# Nanobody variants against an Escherichia coli SIR2 family deacylase

The target was a SIR2 family NAD-dependent protein deacylase from Escherichia coli, possibly one domain of it: MSEYVELAYAAATSRLCLFTGTGFSKAVSNGEAPTWKELLKKVCSKVHNAKQLEDTLFPDDKPPALSLEEAAQILSLKLNIEGKSIYDEIVDIISPIQLGEDISNIKDFFQKRTFRVITTNYDKLAEYLTGDEEVQSITPGLPIPKYPSKVKIYHVHGSIDSPQNMIVTSEDYFRFINSDTYFSRKLSTMLHENTVAILGYSLSDTNLKAIINDGDAANLLI

The starting binder was a nanobody (VHH) of 123 residues: AVQLQASGGGFVQPGGSLRLSCAASGFIVSLFGMGWFRQAPGKEREFVSAIEAFPDKTYYADSVKGRFTISRDNSKNTVYLQMNSLRAEDTATYYCAASIRDTVQDPSYVDYWGQGTQVTVSS

The site on the target was mostly helical. Gln52, Leu53, Thr56 and Leu57 lay along one helical stretch and Ile74, Leu77, Lys78 and Ile81 along another, with His48, Asn49, Ala65 and Leu66 in loops. Numbering runs sequentially along each chain and follows no antibody scheme.

Every structure and binding outcome here was computed, and nothing was measured. Each mutant was made from the running best and compared with it. At first that was the starting nanobody, which could not be placed reliably on the target.

## 1. p.Ile100Glu

Putting glutamate at position 100 in CDR3 was predicted to diminish binding. Neither the start nor the mutant had a dependable binding mode, so contacts could not explain the cost of exchanging a hydrophobic side chain for a charged one. The start remained the running best.

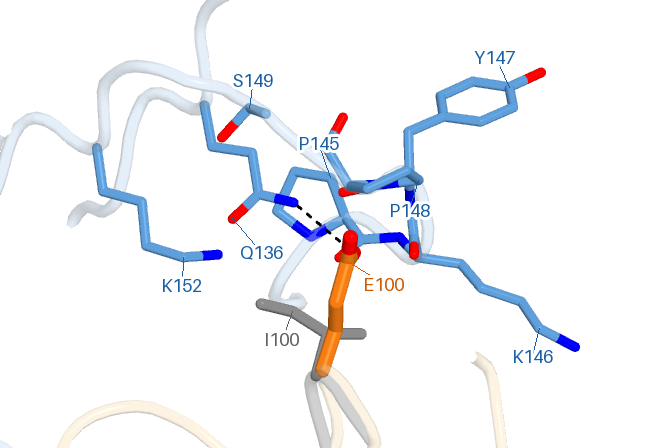
The p.Ile100Glu substitution, with the old binder laid onto the new pose, showing the old side chain in gray, the new one in orange and target residues Gln136, Pro145, Lys146, Tyr147, Pro148, Ser149 and Lys152 in blue. Dashes in these pictures mark polar contacts in a single prediction; the description keeps to bonds found in a majority of the models.

## 2. p.Ile28Pro

With proline replacing Ile28 in CDR1, predicted affinity rose. The nanobody now took up a well-defined position, with Pro28 resting against the target's Thr56. Proline restricts the backbone while offering a compact nonpolar ring, so it may have both steadied the loop and suited the threonine's methyl group. This mutant became the running best.

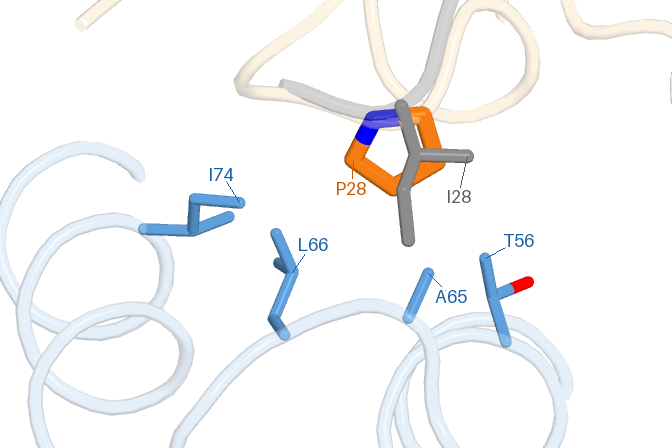
The p.Ile28Pro substitution with target residues Thr56, Ala65, Leu66 and Ile74.

## 3. p.Ile100Leu

Computed binding went down when Ile100 in CDR3 became leucine. In the running best, the isoleucine lay against the target's Leu77 and Lys78 and made a backbone hydrogen bond to Lys78; with leucine, the placement became uncertain. The two residues are equally large, but isoleucine branches closer to the backbone, suggesting that shape mattered as well as hydrophobicity. Ile100 was kept.

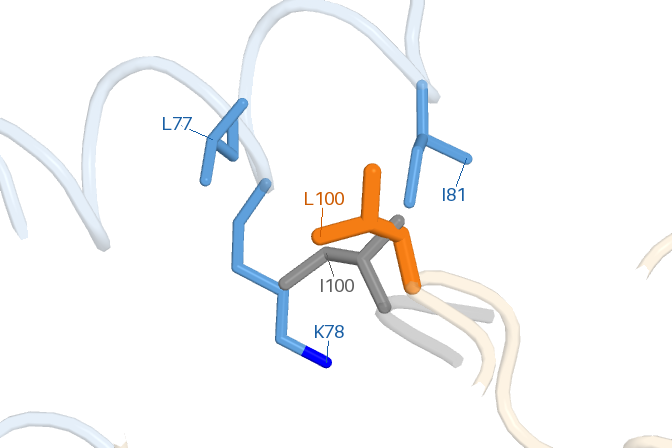
The p.Ile100Leu substitution with target residues Leu77, Lys78 and Ile81.

## 4. p.Phe54Leu

Changing Phe54 in CDR2 to leucine lowered predicted affinity. The phenylalanine had packed against Asn49 and Gln52 of the target, whereas the mutant gave no trustworthy complex. A flat aromatic ring can lie along side-chain amides, and the smaller, branched leucine probably could not supply that surface. The substitution was dropped.

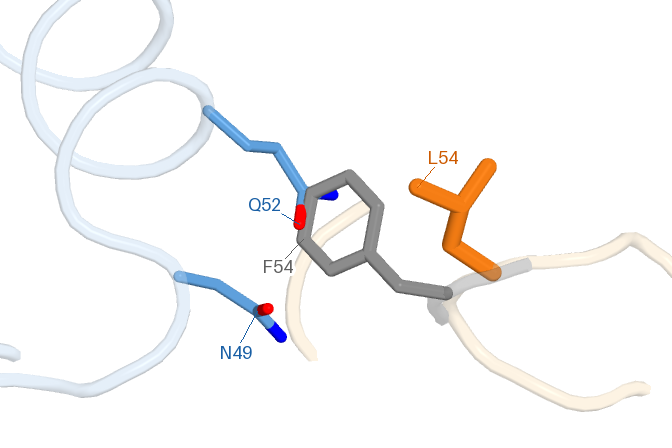
The p.Phe54Leu substitution with target residues Asn49 and Gln52.

## 5. p.Leu31Asn

Asparagine in place of Leu31 in CDR1 sent computed binding sharply down. The leucine had nestled against the target's Leu53, Thr56 and Leu57, with a backbone hydrogen bond to Lys78. The mutant could not be positioned with confidence. Although similar in size, asparagine carries an amide that is costly to remove from water, a likely mismatch for this largely nonpolar patch. Leu31 stayed.

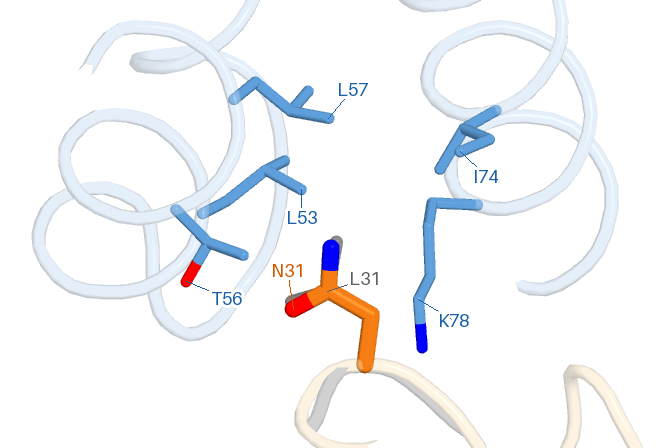
The p.Leu31Asn mutant laid onto the earlier design's pose, with target residues Leu53, Thr56, Leu57, Ile74 and Lys78.

## 6. p.Ala53Val

Predicted affinity was essentially unchanged when valine replaced Ala53 in CDR2. Both residues only grazed the target's Gln52, so the added bulk apparently found little to pack against. The binder's Ser30 gained a backbone hydrogen bond to Gln52 without evident benefit, and the running best retained alanine.

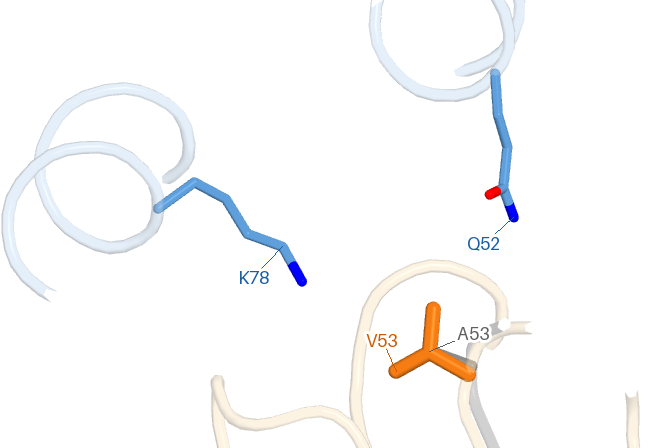
The p.Ala53Val substitution with target residues Gln52 and Lys78.

## 7. p.Pro55Glu

Glutamate in place of Pro55 in CDR2 sent computed binding sharply up. Neither residue made a persistent contact with the target. The difference appeared next door, where the binder's Phe54 gained packing against the target's His48 and Leu53 and a backbone hydrogen bond to Gln52. Removing proline's constraint plausibly let the loop seat its aromatic neighbor better, though the contacts alone could not establish that. The mutant became the running best, carrying p.Ile28Pro/p.Pro55Glu.

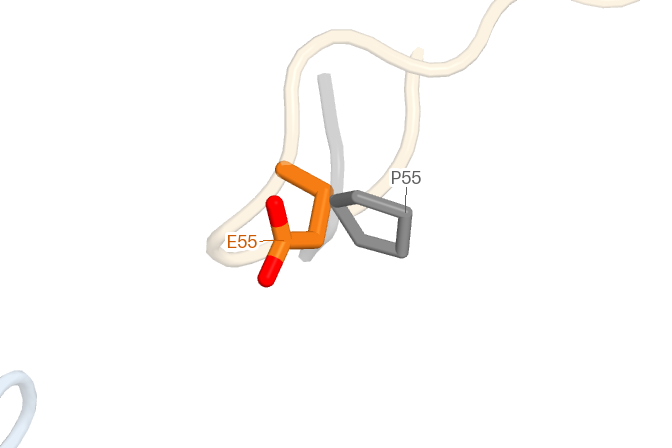
The p.Pro55Glu substitution, with no target residue near enough to be drawn.

## 8. p.Arg101Thr

Exchanging Arg101 in CDR3 for threonine was predicted to diminish binding greatly. The arginine had leaned on the target's Ile81, and without it no reliable binding mode emerged. Arginine offers a long aliphatic stem as well as a charged tip, and threonine may have lacked the reach, the charge or both. Arg101 was retained.

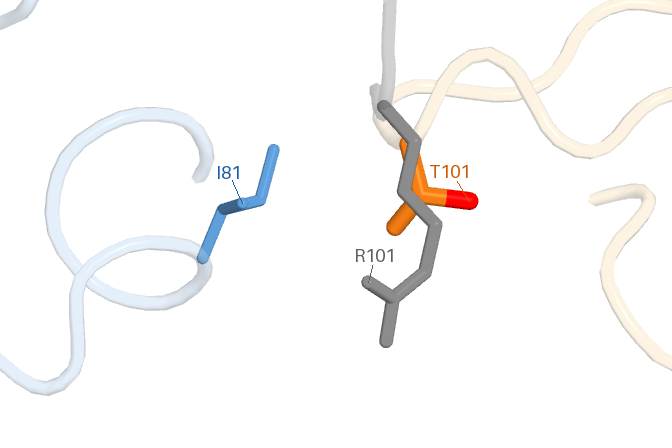
The p.Arg101Thr substitution with target residue Ile81.

## 9. p.Ile100Asp

Predicted affinity fell steeply with aspartate at position 100 of CDR3. By now Ile100 packed against the target's Ile81 as well as Leu77 and Lys78, and still made its backbone hydrogen bond to Lys78. The mutant's placement was unresolved. An acid near a lysine might look attractive, but a short carboxylate was probably a poor partner for the surrounding hydrocarbon, including the lysine's own stem. The running best was unchanged.

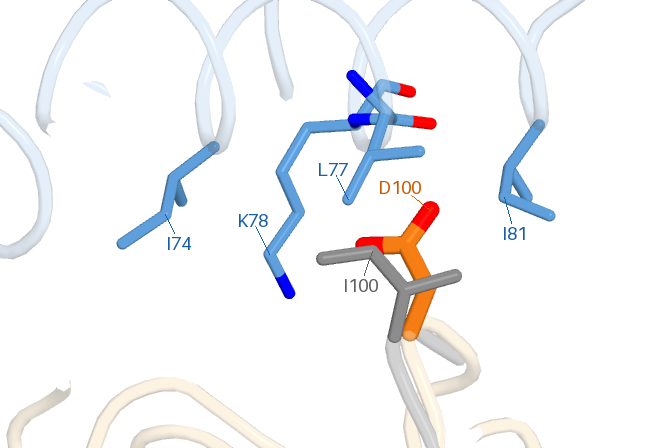
The p.Ile100Asp mutant laid onto the earlier design's pose, with target residues Ile74, Leu77, Lys78 and Ile81.

## 10. p.Ile100Asn

With asparagine at the same position, computed binding went down by a wide margin. Asn100 hydrogen-bonded to the target's Lys78 and Glu82 and packed against Lys78 and Ile81, but gave up isoleucine's contact with Leu77.

The nanobody also shifted. Its Val2 and Phe32 met the target's Leu77, its Pro28 moved from Thr56 to Ile74, its Leu31 left Leu57 and its Phe54 left His48. The new contacts apparently did not repay the disturbed packing, and the mutant was set aside.

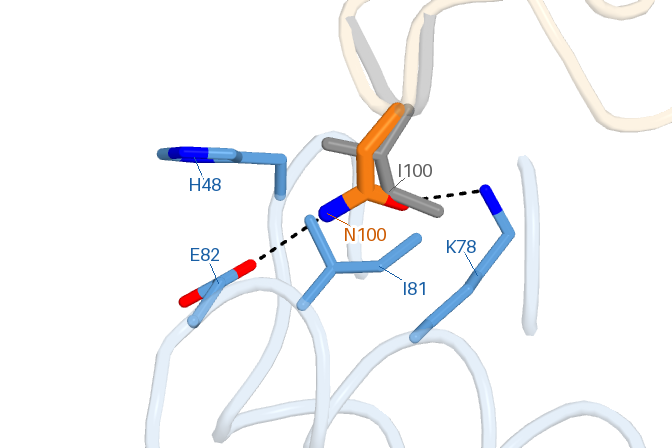
The p.Ile100Asn substitution, with the old binder laid onto the new pose, and target residues His48, Lys78, Ile81 and Glu82.

## 11. p.Arg101Phe

Substituting phenylalanine for Arg101 in CDR3 caused a large fall in predicted affinity. Like arginine, it packed against the target's Ile81, but over in CDR2, Phe54 lost its contact with His48 and its backbone hydrogen bond to Gln52. Together with the threonine mutant, this suggested that touching Ile81 was not enough, and that arginine's length, flexibility or charge helped seat the wider interface. Arginine stayed.

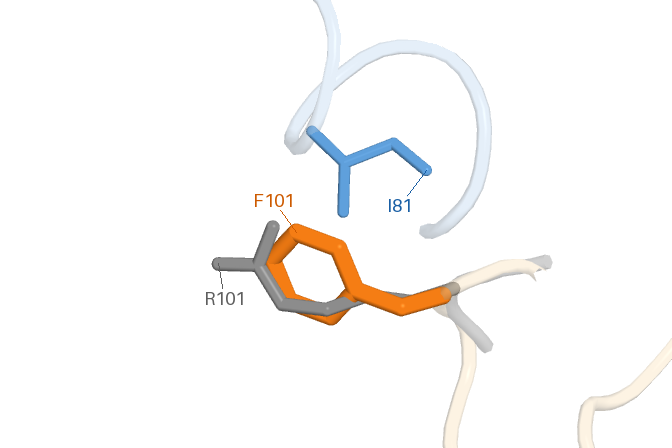
The p.Arg101Phe substitution with target residue Ile81.

## 12. p.Ala53Glu

When Ala53 in CDR2 became glutamate, computed binding dropped markedly. In the running best, alanine only brushed the target's Lys78, whereas Glu53 formed a salt bridge with it. Meanwhile the binder's Leu31 traded Leu53 and Leu57 for Ile74, and its Phe54 lost His48. Since valine had been tolerated in an earlier background, glutamate's charge or greater length may have pulled the interface out of register, costing more than the ion pair returned. Ala53 was kept.

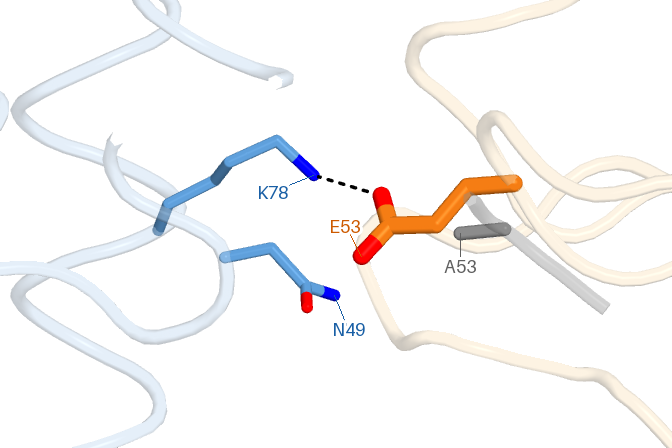
The p.Ala53Glu substitution with target residues Asn49 and Lys78.

## 13. p.Phe27Gly

Replacing Phe27 in CDR1 with glycine was predicted to boost binding. The large ring had made only glancing contact with the target's Leu66 and Ile74, and glycine still skimmed Leu66. Nearby, the binder's Pro28 gained packing against Ala65 and its Leu31 against Ile74, although Leu31 lost Leu53 and Phe54 lost His48 and Lys78.

With gains and losses mixed, the contacts gave only a partial explanation. Removing an underused ring and freeing the backbone may have let CDR1 settle more comfortably. This mutant became the running best.

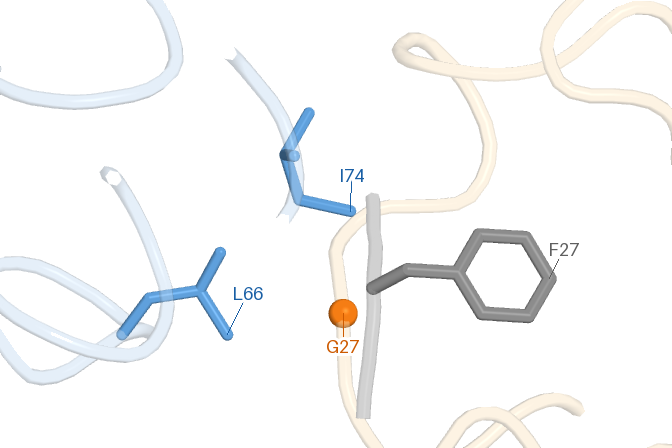
The p.Phe27Gly substitution with target residues Leu66 and Ile74.

## 14. p.Phe54Tyr

Tyrosine at position 54 of CDR2 left predicted affinity about level. It preserved phenylalanine's packing against the target's Asn49, Gln52 and Leu53, while a hydrogen bond to Lys78 took the place of the backbone bond to Gln52. Set beside the leucine mutant, this pointed to the aromatic ring as the useful feature, with little net gain from the hydroxyl. The running best kept Phe54.

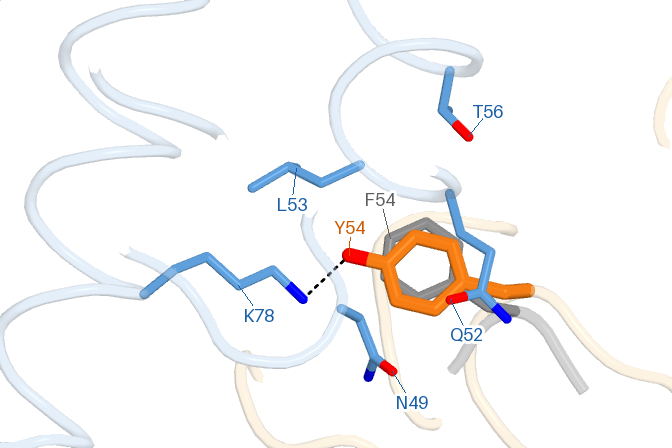
The p.Phe54Tyr substitution with target residues Asn49, Gln52, Leu53, Thr56 and Lys78.

## The final design

The best design overall carried p.Phe27Gly/p.Ile28Pro/p.Pro55Glu. Its predicted affinity was far above that of the start, and its interface was modelled with confidence.

Its sequence was: AVQLQASGGGFVQPGGSLRLSCAASGGPVSLFGMGWFRQAPGKEREFVSAIEAFEDKTYYADSVKGRFTISRDNSKNTVYLQMNSLRAEDTATYYCAASIRDTVQDPSYVDYWGQGTQVTVSS

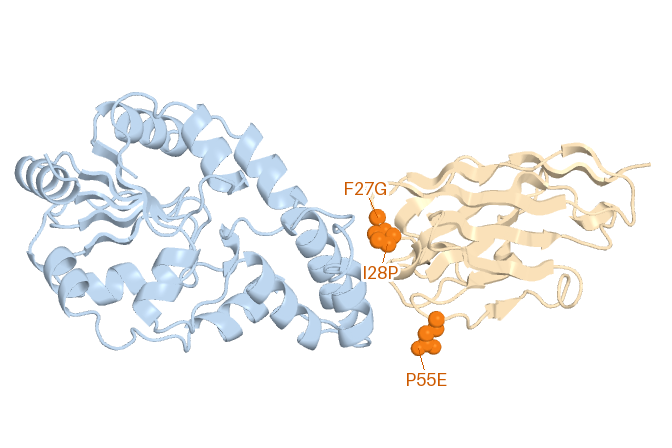
The whole final complex, with the target in pale blue, the binder in pale orange and the side chains that differ from the start as orange spheres.

## What this target wants from a binder

The predictions favored well-fitted nonpolar side chains against the target's helices. In CDR1, Pro28 covered the target's Thr56, Ala65 and Leu66, Leu31 covered Thr56, Leu57 and Ile74, and Phe32 also met Ile74. In CDR3, Ile100 lay across Ile74, Leu77, Lys78 and Ile81, and isoleucine was preferred even to leucine. Both Leu31 and Ile100 made backbone hydrogen bonds to the target's Lys78.

Around that core, the predictions favored an aromatic ring, phenylalanine or tyrosine, at binder position 54 against the target's Asn49, Gln52 and Leu53, and arginine at 101 against Ile81. The binder's Asp102 hydrogen-bonded to His48, though like Phe32 it was never varied. Loop shape appeared to matter too, with glycine preferred to phenylalanine at 27, proline to isoleucine at 28 and glutamate to proline at 55. Alanine and valine served about equally at 53.

The choices to avoid, on these predictions, were a polar amide at 31, an acid or amide at 100, loss of the ring at 54, threonine or phenylalanine at 101, and glutamate at 53. A new hydrogen bond or salt bridge to the target's Lys78 was not favored where it came at the expense of the existing nonpolar packing.